Biochemist: The target is a CHAP domain-containing protein from Treponema.

Its sequence: MTLTTFINTYLGKKVDYKDKDFKGDGSFQCVDLARQYIHDVYGVEQFPALGADGGAKDIFDKCTNLNVTVDSALADYSRGDILIWNSSKTNKYGHVAILIAIYNTKYFIVLEQDGFKQDGVKFAFRSRENLRGCLWK

The starting minibinder: MKRIKAKIFSKKEMEELVKKLKKLQGLKVKEKYTDEEMVEFINNVPLSKKHRKALKDFFMPDELQ

This is the structural model for those sequences.
């Protein structure tokens, strides 16, 4: 499935990822969209369960089936890359989203599902602050 | 599959998107917006099918399949 087809499929929907190893929990978190994207678009093995004390931030360290770009002034980001943010004061779990476009040096435009808002798959601005980098195929 | 560099939007392009979305809502438009105003507006745009389509058409023009 292409990124465009993925967006057409899920935009405005709520995603709780399920397969033989992931049962879902009835909530719609940023990690659920990332798992669905890895399955549908990249077609590679899922990253393992993040654990009770884990969060989206830990995807960066636990996904072994994708290329890794560590964020820096020289990092080169492409549409479809899986962006991963570290924890912050307001979000101990971090965040994960799919890069769509860039606005200036401060902001990404992303496809995301926000676990706090529970409002489904949408486009949003995300600041580059606390970005760990990206995963890509 | 080749990686495609993410397009970098200008402030003017983003302001045009915000104006378009405000017009769809029947809201007043300004000549210019700050980054913070645009971020706040886009992150809180209505979740209607019409608004989601407008955002999709803007960020993902007919480039693909």
């Amino acid at each position: 499935m292409t990124l465009t087809t993925f967006i057409n499929t899920y935009l405005g929907k709520k995603v709780d990822y399920k397969d033989k190893d992931f049962k879902g929990d009835g909530s719609f978190q940023c990690v659920d969209l990332a798992r669905q994207y890895i399955h549908d678009v990249y077609g590679v093995e899922q990253f393992p369960a993040l654990g009770a004390d884990g969060g989206a931030k830990d995807i960066f360290d636990k996904c072994t089936n994708l290329n890794v770009t560590v964020d820096s002034a020289l990092a080169d980001y492409s549409r479809g890359d899986i962006l991963i943010w570290n924890s912050s004061k307001t979000n101990k779990y971090g965040h994960v989203a799919i890069l769509i476009a860039i606005y200036n040096t401060k902001y990404f435009i992303v496809l995301e599902q926000d676990g706090f808002k529970q409002d489904g798959v949408k486009f949003a601005f995300r600041s580059r602050e606390n970005l760990r980098g990206c995963l890509w195929k | 599959m080749k990686r495609i560099k993410a397009k970098i939007f200008s402030k003017k392009e983003m302001e045009e998107l915000v104006k378009k979305l405000k017009k769809l809502q029947g809201l007043k438009v300004k000549e210019k917006y700050t980054d913070e105003e645009m971020v706040e507006f886009i992150n809180n745009v209505p979740l209607s099918k019409k608004h989601r389509k407008a955002l999709k058409d803007f960020f993902m023009p007919d480039e693909l399949q």

Structural biologist: Every structure and binding effect here is computed, not measured.

Biochemist: What do Met14Ile and Asp35Ile do to the binder?

Structural biologist: Met14 rests against target Tyr103 and Phe125, while Asp35 hydrogen-bonds to target Tyr103 and Asn104. Computed binding goes down. Ile14 keeps methionine's partners, but Ile35 only lies against target Tyr103 and Tyr107, so the lost hydrogen bonds are the likely cost.

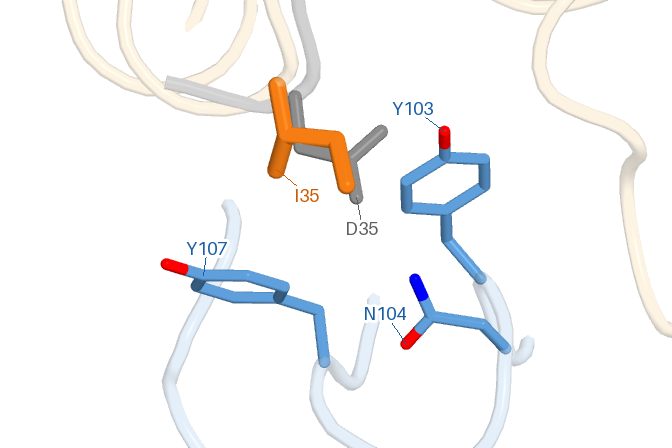
Asp35Ile beside target Tyr103, Asn104 and Tyr107, with the old side chain gray, the new one orange and target residues blue. Dashes in these pictures mark polar contacts in a single prediction; only those that persist from model to model count as bonds in the text.

Biochemist: And Lys5His with Met60Phe?

Structural biologist: Lys5 forms a salt bridge with target Asp76, and Met60 touches target Thr4, Ile7 and Arg79. Predicted binding holds steady. His5 hydrogen-bonds to the target's Ala75 backbone, and Phe60 reaches target Leu3, Ile100 and Phe123, perhaps offsetting the lost salt bridge.

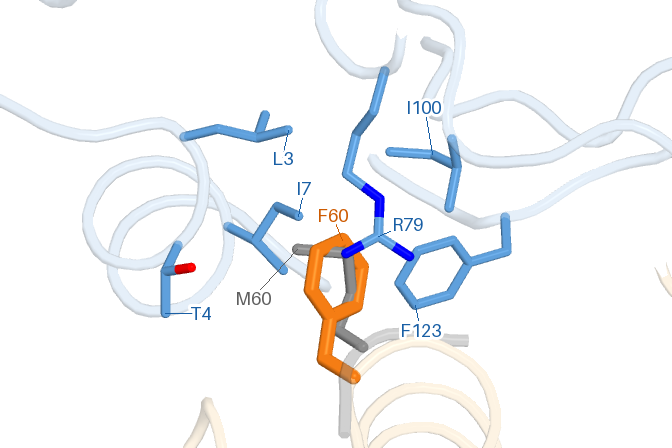
Met60Phe with target Leu3, Ile7, Ile100 and Phe123.

Biochemist: What about Ile4Thr and Asn44Ala?

Structural biologist: Ile4 pairs backbone to backbone with target Arg79, and Asn44 grazes target Lys117. The predicted effect is neutral. Thr4 keeps the pairing, which needs no particular side chain, and Ala44 gives up little.

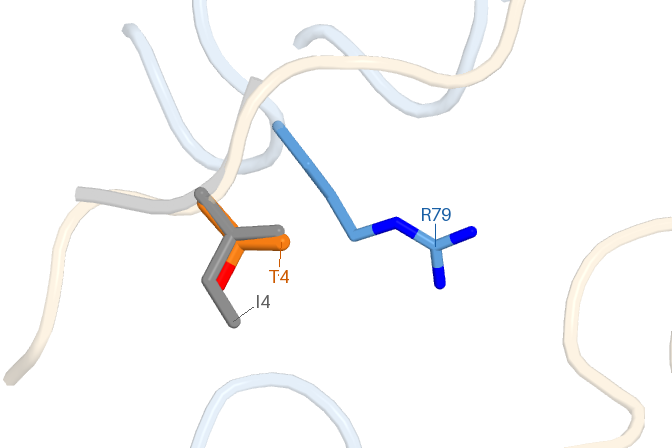
Ile4Thr beside target Arg79.

Biochemist: Suppose we combine Ala6Gln and Val39Asp.

Structural biologist: Ala6 nestles among target Arg79, Leu99, Ala101 and Ile102, while Val39 meets target Tyr107 and Phe125. Computed binding goes down sharply. Gln6 loses Leu99 and Ala101, Asp39 loses Tyr107, and binder Ile4 and Phe9 lose their backbone hydrogen bonds to the target. Either polar group could be ill suited to its greasy surroundings.

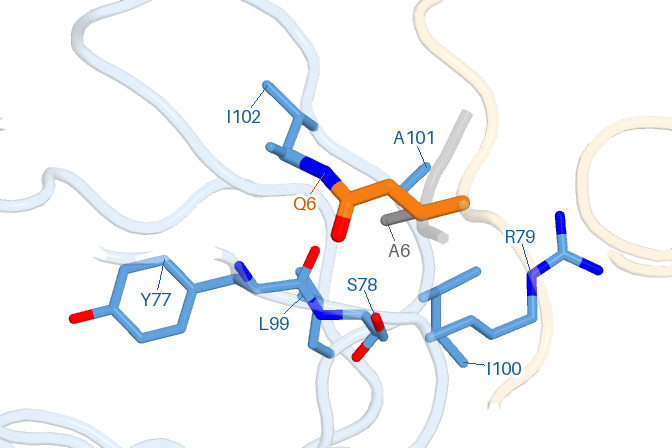
Ala6Gln with target Arg79, Leu99, Ala101 and Ile102.

Biochemist: How does Asp35Arg with Arg52Tyr fare?

Structural biologist: Asp35 bonds to target Tyr103 and Asn104, and Arg52 lies on target Leu11 and Gly12. The predicted effect is negative. Tyr52 keeps those neighbors, whereas Arg35 leans on target Tyr103 and Tyr107 without hydrogen bonding, again implicating position 35.

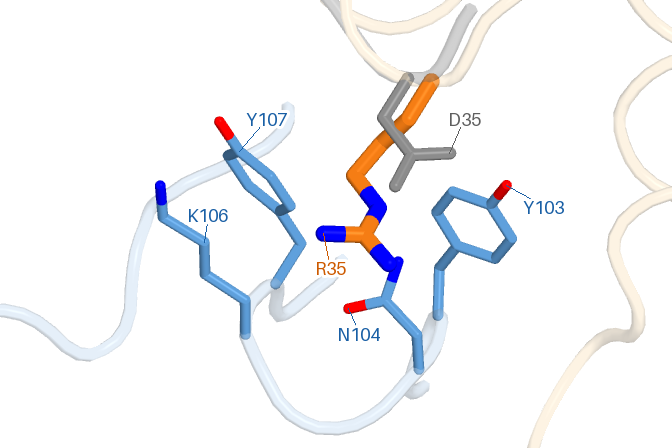
Asp35Arg with target Tyr103, Asn104 and Tyr107.

Biochemist: And Met14Lys with Arg52His?

Structural biologist: Met14 contacts target Tyr103 and Phe125; Arg52 contacts target Leu11 and Gly12. Computed binding barely moves. Lys14 loses Phe125, while His52 trades Gly12 for target Lys122 and Phe123, so gains and losses may cancel.

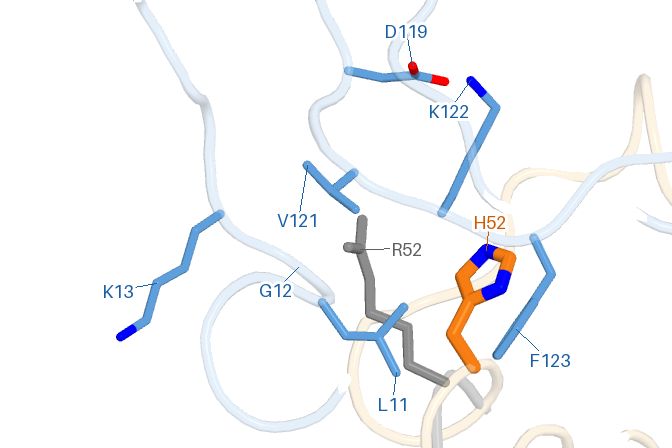
Arg52His with target Leu11, Gly12, Lys122 and Phe123.

Biochemist: What if Met14Ile comes with Asp35Gln?

Structural biologist: Met14 sits on target Tyr103 and Phe125, and Asp35 bonds to target Tyr103 and Asn104. Predicted binding is essentially unchanged. Ile14 retains its aromatic partners, and Gln35 still hydrogen-bonds to Asn104. Since Ile14 also accompanied Ile35, glutamine is the favored substitute at 35, probably because of that bond.

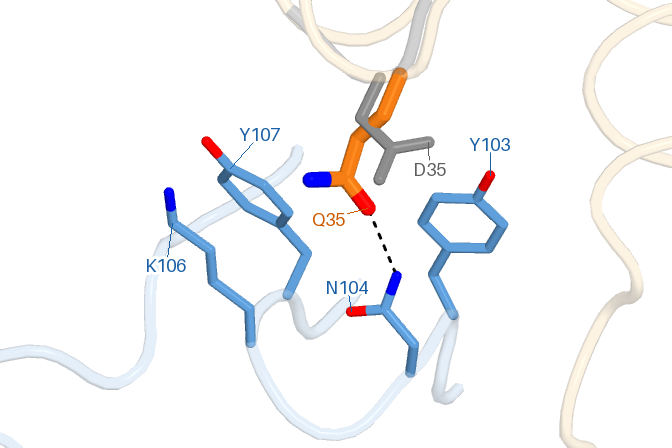
Asp35Gln with target Tyr103, Asn104 and Tyr107.

Biochemist: And Met14Ile with Leu47Gln?

Structural biologist: Met14 packs against target Tyr103 and Phe125, and Leu47 against target Asp119. Computed binding goes up, and this mutant becomes the reference. Ile14 keeps both rings, Gln47 meets target Lys122, and binder Glu36 gains a salt bridge to target Lys106. Glutamine may suit its charged neighborhood better than leucine, though neither mutation appears alone.

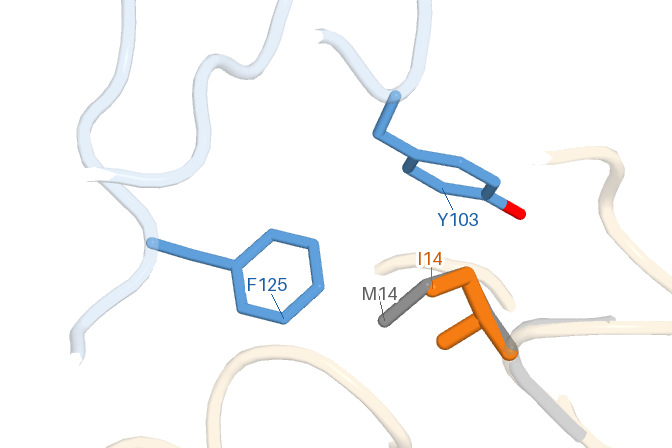
Met14Ile beside target Tyr103 and Phe125.

Biochemist: From there, what do Ile4Arg and Glu36Asp do?

Structural biologist: Ile4 has its backbone pairing with target Arg79, and Glu36 its bridge to target Lys106. The predicted effect is negligible. Both interactions survive, which may explain why. Added hydrogen bonds, from Arg4's backbone to target Ser78 and from Asp36 to target Tyr107, bring no evident benefit.

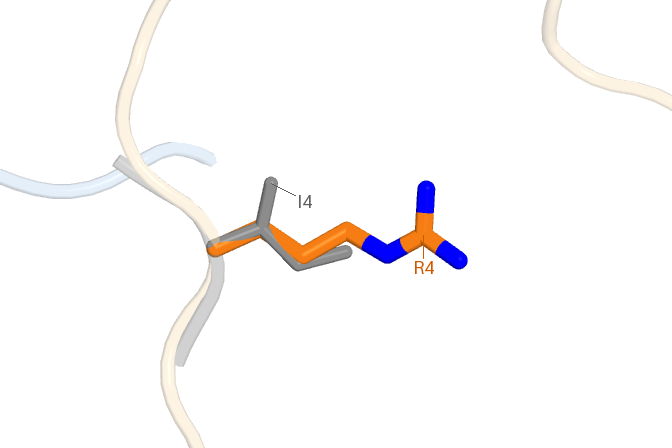
Ile4Arg, with no target residue near enough to draw.

Biochemist: How about Ile42Val and Lys56Phe?

Structural biologist: Ile42 touches target Phe125. Lys56 runs along target Ile7, Leu11 and Phe123 and hydrogen-bonds to target Asn8. Computed binding stays level. Val42 still reaches Phe125, and Phe56 covers the same surface as lysine, its ring perhaps compensating for the missing hydrogen bond.

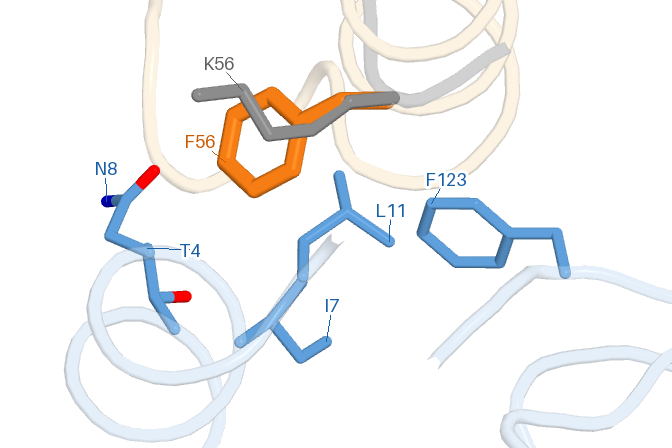
Lys56Phe with target Ile7, Asn8, Leu11 and Phe123.

Biochemist: And Arg52Asn with Glu63Asp?

Structural biologist: Arg52 lies on target Leu11 and Gly12, and Glu63 forms a salt bridge with target Arg79. There is no real change in predicted binding. Asn52 keeps only Leu11 and Asp63 has no lasting contact, suggesting that the lost interactions matter little.

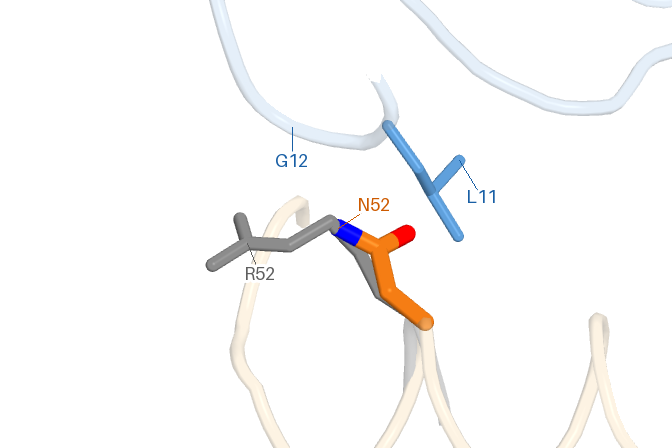
Arg52Asn beside target Leu11 and Gly12.

Biochemist: What happens with Ala6Pro and Phe9Ile?

Structural biologist: Ala6 touches target Leu99, Ala101 and Ile102, while Phe9 touches Ala101 and pairs with the Ile102 backbone. The predicted effect is positive, making this the new reference. Pro6 adds target Tyr77, Ser78 and Arg79, and Ile9 adds target Ile109 while keeping the pairing. Proline may fill its niche and stiffen the loop, but either mutation could contribute.

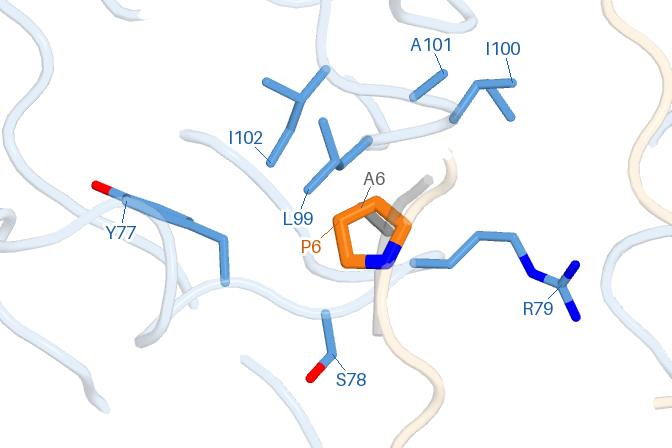
Ala6Pro among target Tyr77, Ser78, Arg79, Leu99, Ala101 and Ile102.

Biochemist: What about Pro6Ala with Ser48Thr?

Structural biologist: Pro6 occupies that niche, and Ser48 has no stable target partner. Computed binding goes down. Ala6 loses target Arg79 and Ala101, despite gaining a backbone bond to target Tyr77. Thr48 also stays clear of the target, so losing proline's ring is the likelier cause.

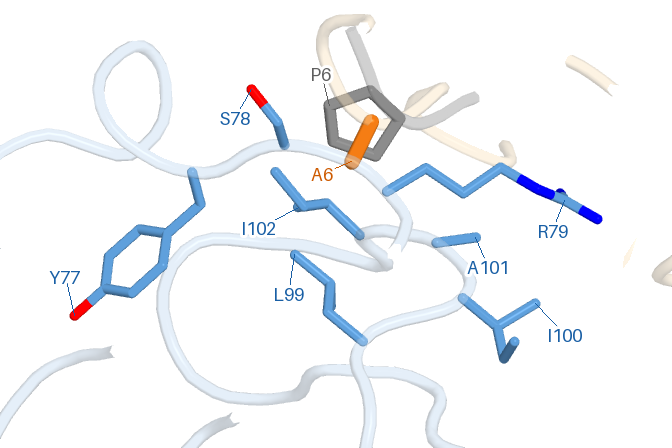
Pro6Ala with target Tyr77, Arg79, Leu99 and Ala101.

Biochemist: And Arg3Phe with Asp62Tyr?

Structural biologist: Arg3 forms a salt bridge with target Asp81, hydrogen-bonds to target Ser78 and rests on target Trp136. Asp62 only brushes target Thr4 and Arg79. Here the predicted effect is negative. Phe3 merely skims Ser78 and Tyr62 finds no steady partner. Probably the ring cannot replace arginine's charge and hydrogen bonding.

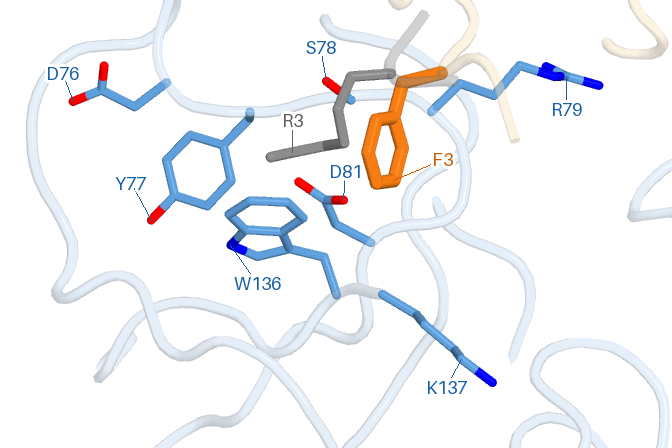
Arg3Phe with target Ser78, Asp81 and Trp136.

Biochemist: How do Ile42Val and Phe59Asn fare?

Structural biologist: Ile42 meets target Phe125, and Phe59 meets target Ile109 and Phe123. Down goes computed binding. Val42 keeps its contact, while Asn59 touches target Ile100 and Phe123 but loses Ile109. Val42 was tolerated earlier, so suspicion falls on a small polar amide in a hydrophobic patch.

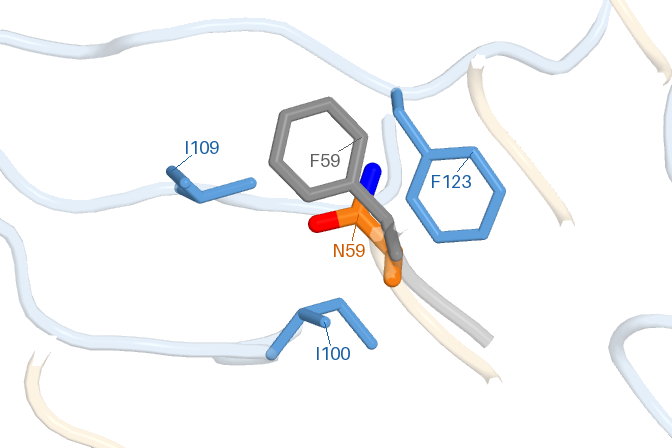
Phe59Asn with target Ile100, Ile109 and Phe123.

Biochemist: What of Asp35Leu with Asn44Glu?

Structural biologist: Asp35 hydrogen-bonds to target Tyr103 and Asn104, and Asn44 now does so to target Lys117. The predicted effect is strongly negative. Glu44 forms a salt bridge with Lys117, but Leu35 offers only packing on target Tyr103 and Tyr107, and binder Glu36 loses its bridge to target Lys106. This fits the pattern at 35, though Glu44 may share responsibility.

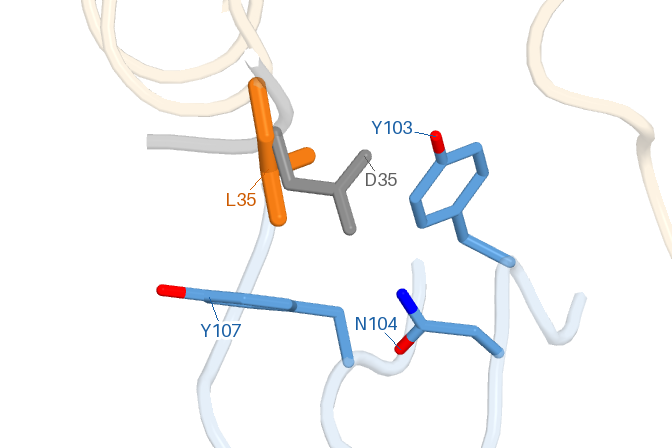
Asp35Leu with target Tyr103, Asn104 and Tyr107.

Biochemist: And Glu36Gln with Arg52Asn?

Structural biologist: Glu36 pairs with target Lys106, and Arg52 now touches only target Gly12. Computed binding goes down. Gln36 has no persistent contact, and Asn52 shifts to target Leu11. Asn52 and the still acidic Asp36 were each tolerated in earlier mutants, so the missing charge at 36 probably matters.

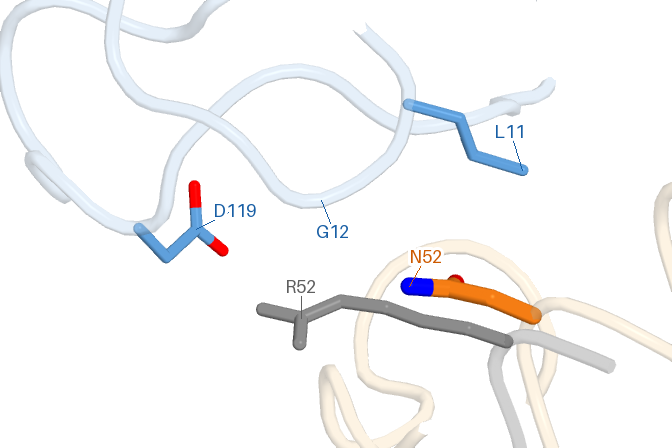
Arg52Asn with target Leu11, Gly12 and Asp119.

Biochemist: Which design comes out best overall?

Structural biologist: The one carrying Ala6Pro, Phe9Ile, Met14Ile and Leu47Gln. Its computed binding is far above the starting design's, and its interface is confidently predicted.

Its sequence: MKRIKPKIISKKEIEELVKKLKKLQGLKVKEKYTDEEMVEFINNVPQSKKHRKALKDFFMPDELQ

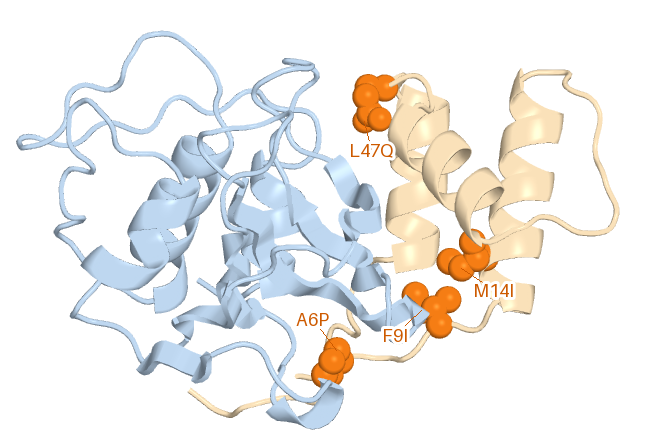
The final complex, with the target pale blue, the binder pale orange and the mutated side chains as orange spheres.

Biochemist: So what does this target want from a binder?

Structural biologist: The predictions favor an N-terminal loop that pairs with the backbone of target Arg79 and Ile102, with proline at binder position 6 against target Leu99 and Ala101. They favor nonpolar side chains at binder 9 and 59 against target Ile109, and at 14, 39 and 42 around target Phe125.

Polar partners are favored too: binder Arg3 for target Asp81, a hydrogen-bonding aspartate or glutamine at 35 for target Asn104, an acid at 36 for target Lys106, and perhaps glutamine at 47 near target Lys122. Binder positions 4 and 52 look more forgiving.

With the caveat that mutations came in pairs, the predictions argue against polar replacements at binder 6, 39 and 59, against isoleucine, leucine or arginine at 35, and against removing the charge at 3 or 36.